# A helical minibinder against a BFN domain protein

The surface covered by this binder lies on a BFN domain-containing protein from Methanosarcinaceae, where helices and strands form a hydrophobic patch bordered by charged and polar side chains. The binder is a miniprotein of 68 residues. All structures and outcomes described here are computed, and none has been checked by experiment.

Target sequence: MDIDDYEDFEEIYVKDVYIVDVFSDPTPVVLLENLKGEMLPIYIGHLEALSIGNVIKNISPPRPMAHDLMVNIFDRLEIKIEGVMIDDKVDKVYYARLLVRKDNNIMQFDARPSDCIALALRVGAPIRIRKKVLECSEIEMSRLEGARVMNIFG

Starting binder: DKIERVLRREKREKLREDLSSLISTLRFWYEILTEIDRTTGSSDETRRIIKEVRDIINDLEPQLPSIY

In silico complex, binder last:
Amino acid sequence: MDIDDYEDFEEIYVKDVYIVDVFSDPTPVVLLENLKGEMLPIYIGHLEALSIGNVIKNISPPRPMAHDLMVNIFDRLEIKIEGVMIDDKVDKVYYARLLVRKDNNIMQFDARPSDCIALALRVGAPIRIRKKVLECSEIEMSRLEGARVMNIFG
Amino acid sequence: DKIERVLRREKREKLREDLSSLISTLRFWYEILTEIDRTTGSSDETRRIIKEVRDIINDLEPQLPSIY
């Protein structure tokens, strides 16, 4: 990662996770929001939605969650999650990078936004998004108008 | 009969999605751990954990086609 790229990014926060039902196809969404109130829905998998939802709602599930195990292992191995960069959208796919530190080495790994977000929330790491990616927020939010919204937890 | 078959198919589809998602998460893990082991100095504990993650992936990936 190039340090000079931070100027193209802004901090973004998880506002909610829920299911949207379009054409009888219930699909989970994580909703991100910046300080200006601009919102971006990202479609994610069901297990990732539950993982994110558990953290937002402060729920300790009875089933093992992979992201909880990841955090425990990273902590034991002294691997620190420094942050998440959501830096591109190609077609309808969002791309993210997980920033990781071990000793004095900072590394970045391409990953699904859902995995990055789930980890960042658990360790309190910042999530940043490239300003250009957020430009689609109005159009993406308009696609959810009229959709039935359902709670991820039932 | 038909209703039972539809419900069974829906359960199999959810299992496929869940298993696929878990494998993707574990492979993401594996990539992180192996790169860290390579670049920051290997340790026996890190290599043991990498082996355990790899073994879990190797156990799970062959099961994915049988759920399809």
């Amino acid at each position: 990662m190039d340090i000079d790229d931070y100027e193209d990014f802004e901090e973004i926060y998880v506002k909610d996770v829920y299911i949207v039902d379009v054409f009888s196809d219930p699909t989970p969404v994580v909703l991100l929001e910046n300080l200006k109130g601009e919102m971006l829905p990202i479609y994610i998998g069901h297990l990732e939605a539950l993982s994110i939802g558990n953290v937002i709602k402060n729920i300790s599930p009875p089933r093992p969650m992979a992201h909880d195990l990841m955090v425990n292992i990273f902590d034991r191995l002294e691997i620190k999650i420094e942050g998440v960069m959501i830096d591109d959208k190609v077609d309808k796919v969002y791309y993210a990078r997980l920033l990781v530190r071990k000793d004095n080495n900072i590394m970045q790994f391409d990953a699904r936004p859902s995995d990055c977000i789930a980890l960042a929330l658990r360790v309190g790491a910042p999530i940043r998004i490239r300003k250009k990616v957020l430009e689609c927020s109005e159009i993406e939010m308009s696609r959810l108008e009229g959709a039935r919204v359902m709670n991820i937890f039932g | 009969d038909k209703i039972e078959r539809v419900l069974r198919r829906e359960k199999r589809e959810k299992l496929r999605e869940d298993l696929s998602s878990l494998i993707s998460t574990l492979r993401f893990w594996y990539e992180i751990l192996t790169e860290i082991d390579r670049t920051t100095g290997s340790s026996d504990e890190t290599r043991r954990i990498i082996k355990e993650v790899r073994d879990i992936i190797n156990d799970l990936e062959p099961q994915l086609p049988s759920i399809y």

The binder's first helix supplies most of the starting interface. Its Ser21 and Thr25 form hydrogen bonds with a polar cluster of target residues, Glu48, Arg112 and Asp115. Binder Phe28, Trp29, Ile32, Leu33 and Ile36 cover the hydrophobic patch around target Met70, Phe74 and Phe109. From the second helix, binder Glu45 forms a salt bridge with target Arg76. Each design makes one or more swaps in the current lead, the best binder so far.

## 1. Glu45Lys + Ile49Phe

Next to the starting binder, the Glu45Lys + Ile49Phe variant is predicted to bind worse. Glu45 originally pairs with target Arg76, and Ile49 rests on target Ile73. The variant cannot be placed reliably, so charge repulsion and crowding by the larger ring are only possible explanations.

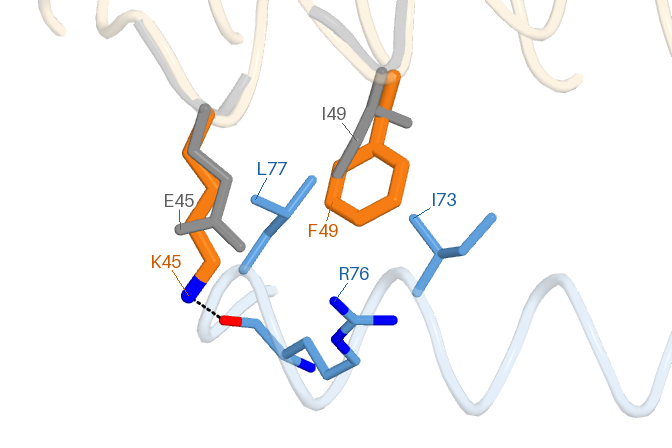
Ile49Phe + Glu45Lys, with old side chains in gray, new ones in orange, and target Ile73, Arg76 and Leu77 in blue. Throughout, dashed lines are the polar contacts of just the one model drawn; the discussion ignores those that don't recur across predictions.

## 2. Thr25Asn + Phe28Leu

Incorporating Thr25Asn + Phe28Leu is expected to leave affinity about the same, and neither swap is kept. Asn25 trades hydrogen bonds to target Arg112 and Asp115 for one to His67 and contact with Ala66. The smaller Leu28 retains target Met70 and Ala111 but no longer reaches Leu98, Asp115 or Leu119. The new contacts may offset the losses.

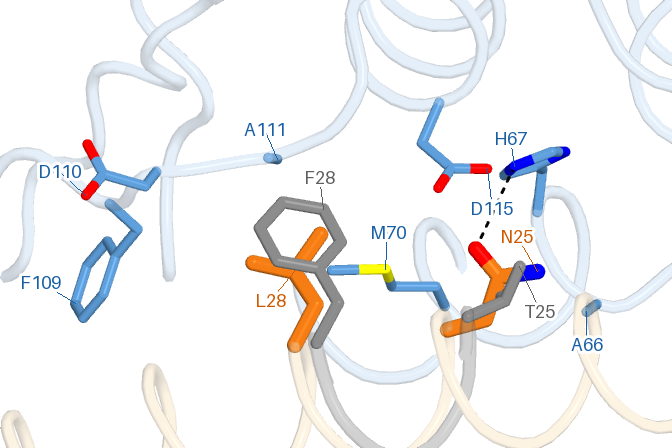
Phe28Leu + Thr25Asn near target Ala66, His67, Met70, Ala111 and Asp115.

## 3. Lys14Arg + Glu31Arg

Variant Lys14Arg + Glu31Arg is computed to be strongly affinity-enhancing and becomes the current lead. Lys14 has no stable partner, whereas Arg14 lies against target His46. Glu31 only grazes target Phe109, whereas Arg31 donates a hydrogen bond to the backbone of Asp110. Binder Thr25 also gains packing against target His67 and Asp115. The arginines appear to give the first helix extra anchors, although their contributions cannot be separated.

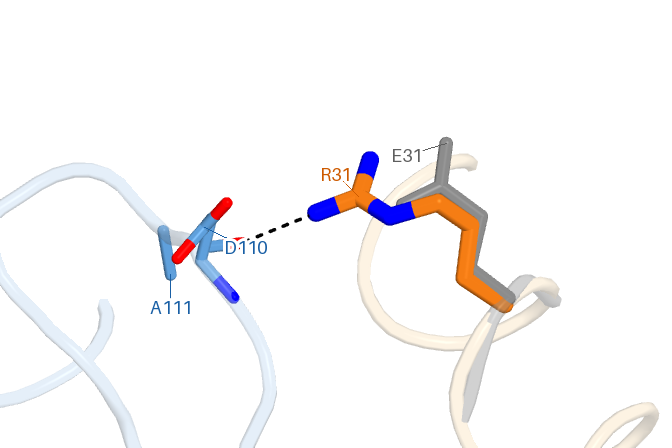
Glu31Arg beside target Asp110 and Ala111.

## 4. Glu45Ala + Thr46Gln

Next to the current lead, the Glu45Ala + Thr46Gln variant is predicted to bind far worse. Ala45 gives up the salt bridge to target Arg76 and most contact with Leu77. Gln46 reaches that leucine better than threonine does, but apparently cannot replace the charge pair. Binder Thr25 and Trp29 also lose contact with target His67 and Phe74, respectively.

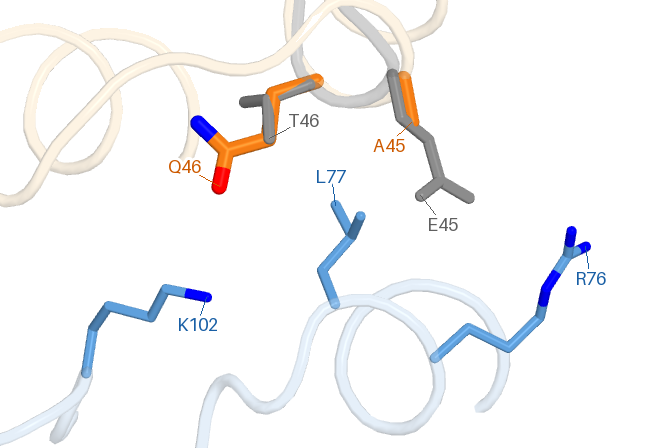
Glu45Ala + Thr46Gln with target Arg76, Leu77 and Lys102.

## 5. Lys11Glu + Thr40Glu

Incorporating Lys11Glu + Thr40Glu is expected to reduce affinity sharply. In the binder's loop, Glu40 keeps threonine's contacts with target Lys102 and Asn105 and adds a hydrogen bond to the latter, but sits near the like-charged Asp103. Binder Thr25 loses target His67. Position 11 has no lasting contact before or after. Both swaps make the binder more negative, which may matter, but the contacts do not establish the cause.

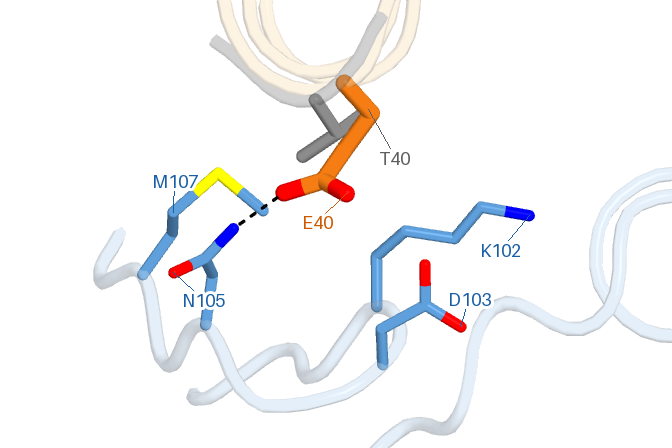
Thr40Glu among target Lys102, Asp103 and Asn105.

## 6. Ser24Thr

Variant Ser24Thr is modelled as affinity-enhancing and is carried forward. Serine makes only marginal contact with target Arg112, while threonine packs against it. The added methyl group probably fills a small gap beside the long arginine side chain.

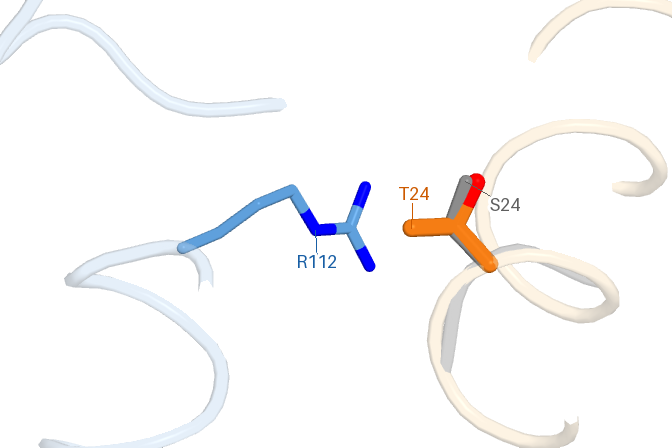
Ser24Thr beside target Arg112.

## 7. Thr24Asn + Thr25Val

Compared with the current lead, the Thr24Asn + Thr25Val variant has far weaker predicted binding. Asn24 largely lets go of target Arg112. Val25 resembles threonine in shape but lacks its hydroxyl, and it touches target Ala66 in place of His67, Arg112 and Asp115. The backbone hydrogen bond between binder Ser21 and target Arg112 also disappears, suggesting that the polar network is broadly disrupted.

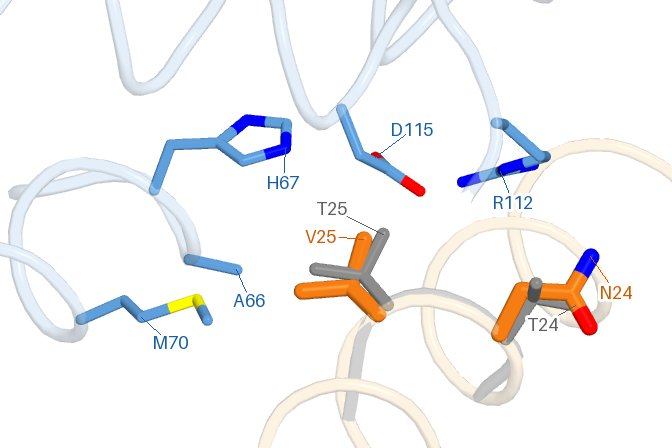
Thr25Val + Thr24Asn with target Ala66, His67, Arg112 and Asp115.

## 8. Asp18Asn + Thr25Ser

Incorporating Asp18Asn + Thr25Ser is predicted to reduce affinity. Asn18 meets target Leu47 just as aspartate does. Ser25 preserves the hydrogen bonds to target Arg112 and Asp115 but loses the packing against His67 and Asp115. The missing methyl group is the likelier cause, though it is not tested alone.

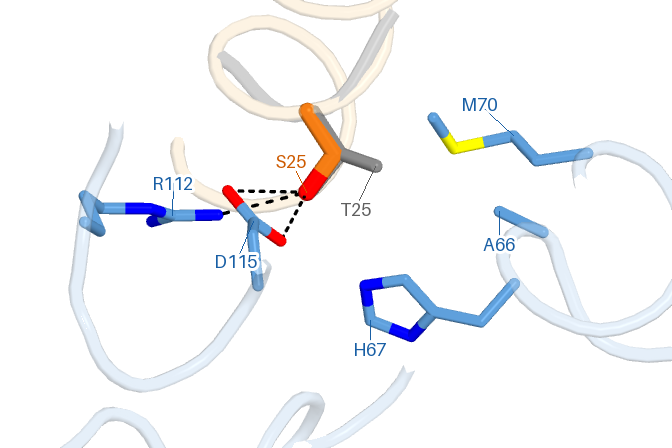
Thr25Ser near target His67, Arg112 and Asp115.

## 9. Phe28Ile + Glu45Lys

Variant Phe28Ile + Glu45Lys is computed to be strongly affinity-lowering. It replaces the ring that spans target Met70, Leu98 and Leu119 with a β-branched side chain and again reverses the charge facing target Arg76. Either could hurt, but no dependable model of the complex emerges to show how.

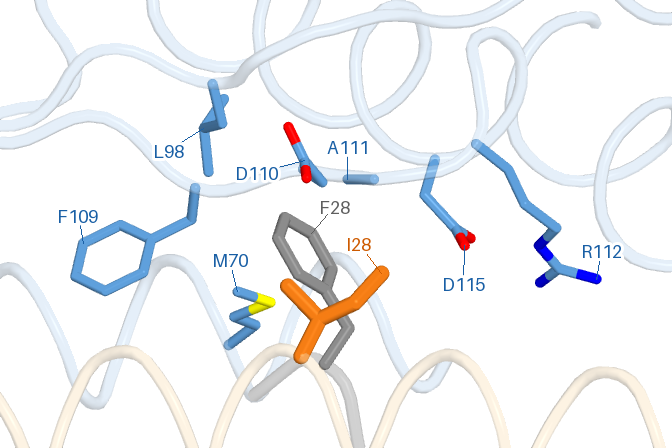
Phe28Ile with target Met70, Leu98, Ala111 and Asp115.

## 10. Asp18Met + Arg31Lys

Next to the current lead, the Asp18Met + Arg31Lys variant is predicted to bind about equally well, and it is not adopted. Met18 maintains contact with target Leu47, while Lys31 loses the hydrogen bond to the backbone of target Asp110. Binder Glu17 gains one to the backbone of target His46, which may compensate despite the nearby negative charge of target Glu48.

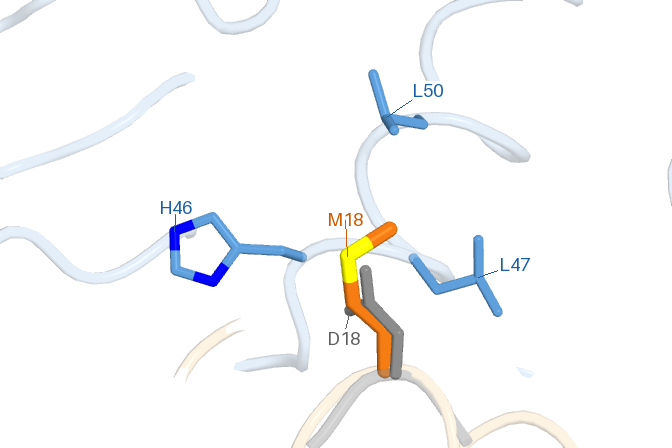
Asp18Met beside target His46, Leu47 and Leu50.

## 11. Asp18Val + Arg31Tyr

Incorporating Asp18Val + Arg31Tyr is expected to reduce affinity greatly. Val18 scarcely reaches target Leu47, and Tyr31 exchanges the bond to target Asp110 for packing against Phe109. Binder Thr25 loses its packing, and Trp29 loses target Ile73 while gaining Ala66. A new contact between binder Thr39 and target Met107 seems too little to balance these losses along the helix.

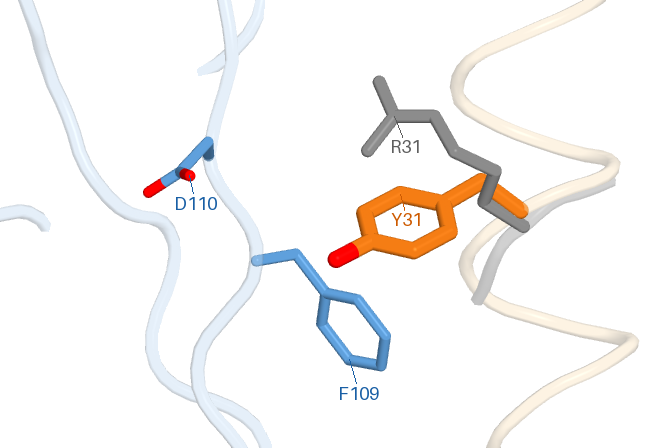
Arg31Tyr beside target Phe109 and Asp110.

## 12. Leu33Ile + Glu35Trp

Variant Leu33Ile + Glu35Trp is modelled as strongly affinity-lowering. Where Glu35 contacts only target Phe109, Trp35 also spreads over Val100, Lys102, Asn105 and Met107. However, binder positions 29 and 33 both lose target Phe74, and binder Ile36 loses target Lys102 and Met107. The large ring may displace its neighbour, while isoleucine's branching may keep it from reaching the patch.

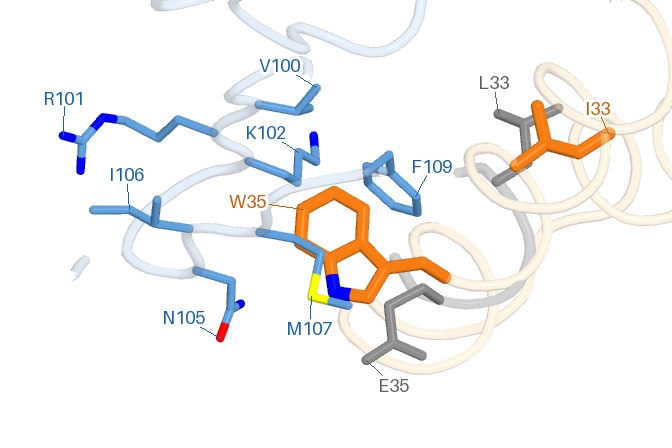
Glu35Trp + Leu33Ile with target Val100, Lys102, Asn105, Met107 and Phe109.

## 13. Thr25His

Relative to the current lead, the Thr25His variant is predicted to bind far worse. Threonine fits closely among target His67, Arg112 and Asp115, and an imidazole ring is probably too large for that space. The variant's position on the target is too uncertain to confirm this.

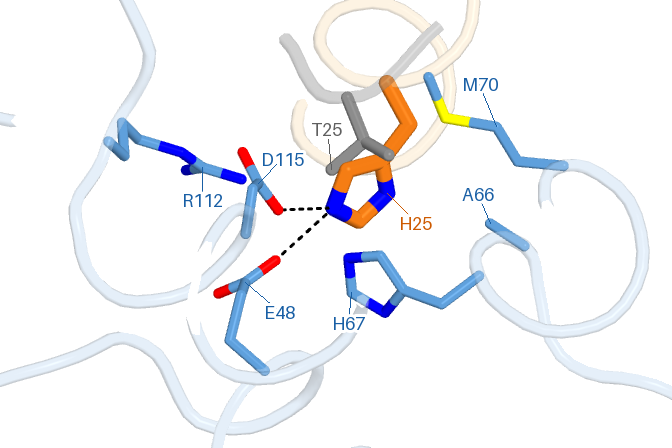
Thr25His among target Glu48, His67, Arg112 and Asp115.

## 14. Leu22Met

Incorporating Leu22Met is expected to reduce affinity. Leucine lightly brushes target Leu47 and Ala66, and methionine brushes only Leu47. So small a change in contacts does not explain the result.

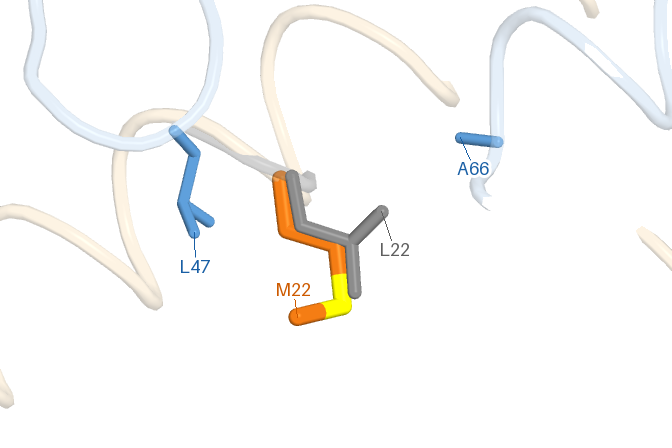
Leu22Met near target Leu47 and Ala66.

## 15. Ser21Tyr + Ile49Val

Variant Ser21Tyr + Ile49Val is computed to be strongly affinity-lowering. In the current lead, Ser21 hydrogen-bonds to target Glu48 and Arg112, and Ile49 lies on target Ile73 and Leu77. Tyrosine may crowd the polar cluster and valine may leave a gap, but there is no trustworthy bound structure to inspect.

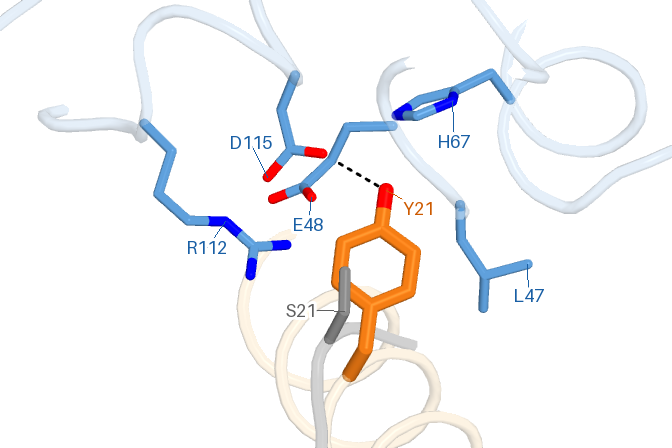
Ser21Tyr with target Leu47, Glu48 and Arg112.

## 16. Glu17Asp + Glu45Arg

Next to the current lead, the Glu17Asp + Glu45Arg variant is predicted to bind worse. Shortening residue 17 removes a faint contact with target His46. Arg45 still rests on target Leu77 but turns the salt bridge with Arg76 into a meeting of positive charges. That reversal is the more plausible cause, since each design so far that replaces Glu45 fares worse.

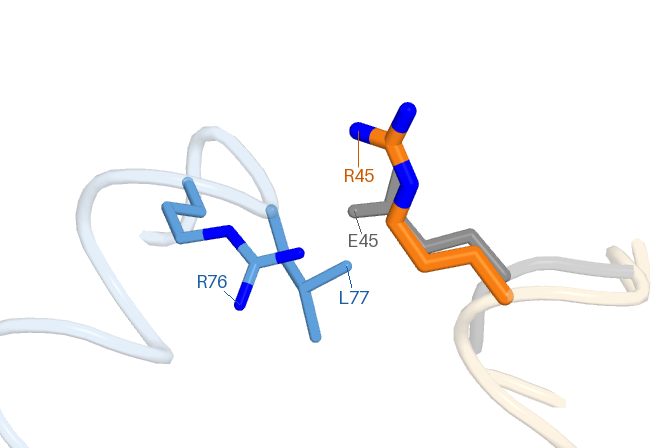
Glu45Arg beside target Arg76 and Leu77.

## 17. Glu35Gln

Incorporating Glu35Gln is not expected to alter affinity appreciably, so glutamate stays. Glutamine keeps the contact with target Phe109 and adds Met107. The negative charge at this position therefore appears dispensable.

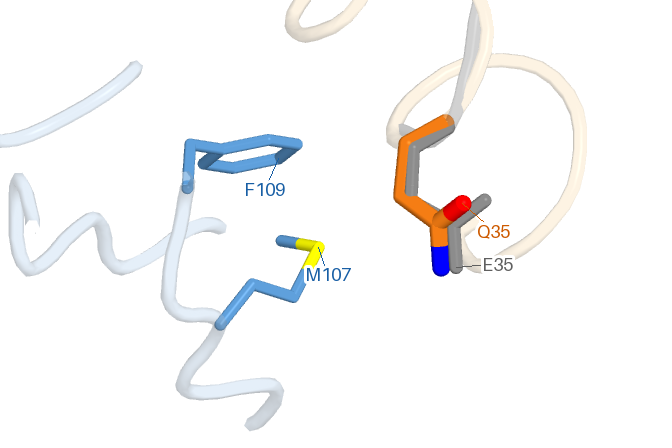
Glu35Gln beside target Met107 and Phe109.

## 18. Phe28Leu + Trp29Leu

Variant Phe28Leu + Trp29Leu is modelled as affinity-enhancing and becomes the current lead. Leu28 keeps target Met70 and Ala111 while giving up Leu98, Asp115 and Leu119. Leu29 keeps target Met70 and Phe74 while giving up Leu69 and Ile73, and binder Leu33 now reaches that isoleucine. Smaller side chains may let the helix settle more comfortably, but the contacts alone do not explain the gain, and neither swap is tested alone.

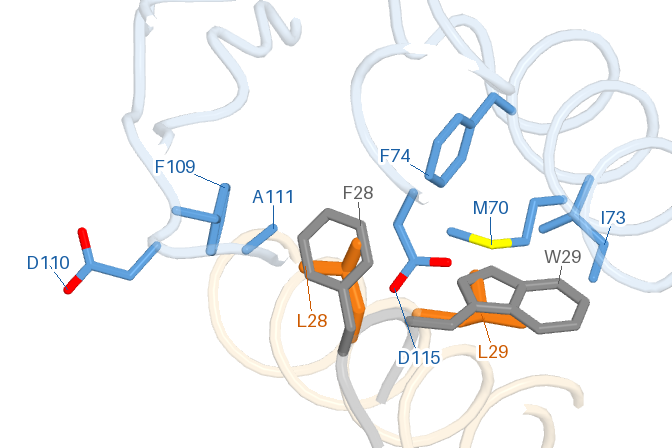
Phe28Leu + Trp29Leu with target Met70, Ile73, Phe74 and Ala111.

## 19. Thr40Glu + Arg54Gln

Compared with the current lead, the Thr40Glu + Arg54Gln variant is predicted to bind about equally well, and it is not kept. Glu40 again gains a hydrogen bond to target Asn105 while approaching Asp103, effects that may cancel. Residue 54 has no stable target contact in either form, and binder Ser21 loses a hydrogen bond to target Arg112. Glu40 is tolerated here, so the loss in design 5 may reflect Lys11Glu or the different surrounding sequence.

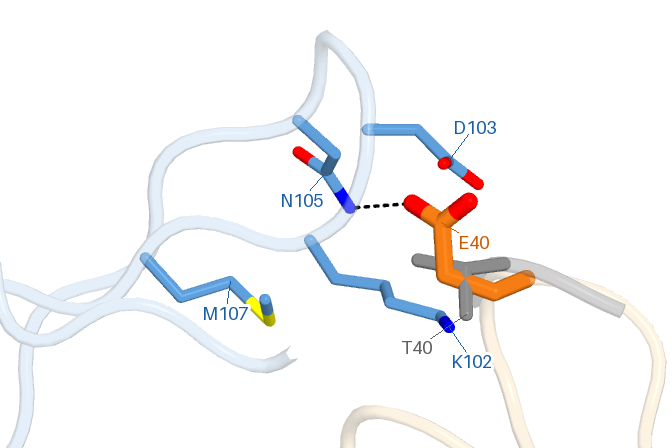
Thr40Glu near target Lys102, Asp103 and Asn105.

## What the target asks of a binder

The best binder is design 18, which carries Lys14Arg + Ser24Thr + Phe28Leu + Trp29Leu + Glu31Arg. Its interface is modelled with confidence, and it is predicted to bind far better than the starting binder.

Final binder: DKIERVLRREKRERLREDLSSLITTLRLLYRILTEIDRTTGSSDETRRIIKEVRDIINDLEPQLPSIY

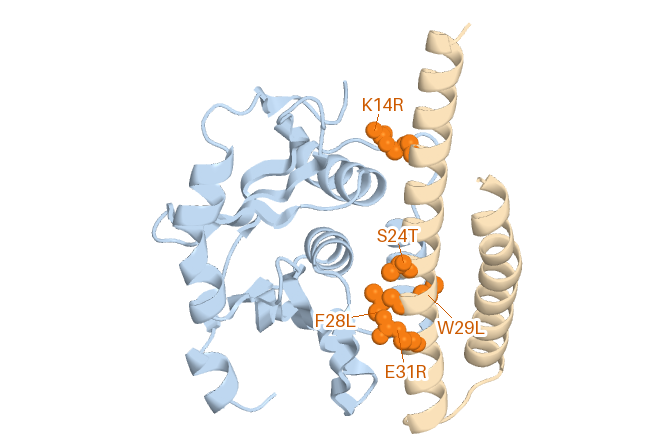
The final complex, with the target in pale blue, the binder in pale orange, and side chains that differ from the start as orange spheres.

At the target's polar cluster, the predictions favor small hydroxyl-bearing residues on the binder: Ser21 for hydrogen bonds, Thr24 for packing against target Arg112, and Thr25 for both roles. Designs with serine, valine or histidine at position 25 fare worse, although asparagine, which finds another partner, is tolerated alongside Phe28Leu. Over the hydrophobic patch, leucines at binder positions 28 and 29 are preferred to the original aromatic pair, with Ile32, Leu33 and Ile36 completing the surface.

Around this core, the predictions favor binder Arg14 and Arg31 together, reaching target His46 and the Asp110 backbone. On the second helix they favor keeping Glu45 opposite target Arg76, with Ile49 beside it. Glutamine is acceptable at position 35. They argue against methionine at position 22 and, on the evidence of paired swaps, against removing the negative charge at 45 or placing large aromatic rings at 21, 31 or 35.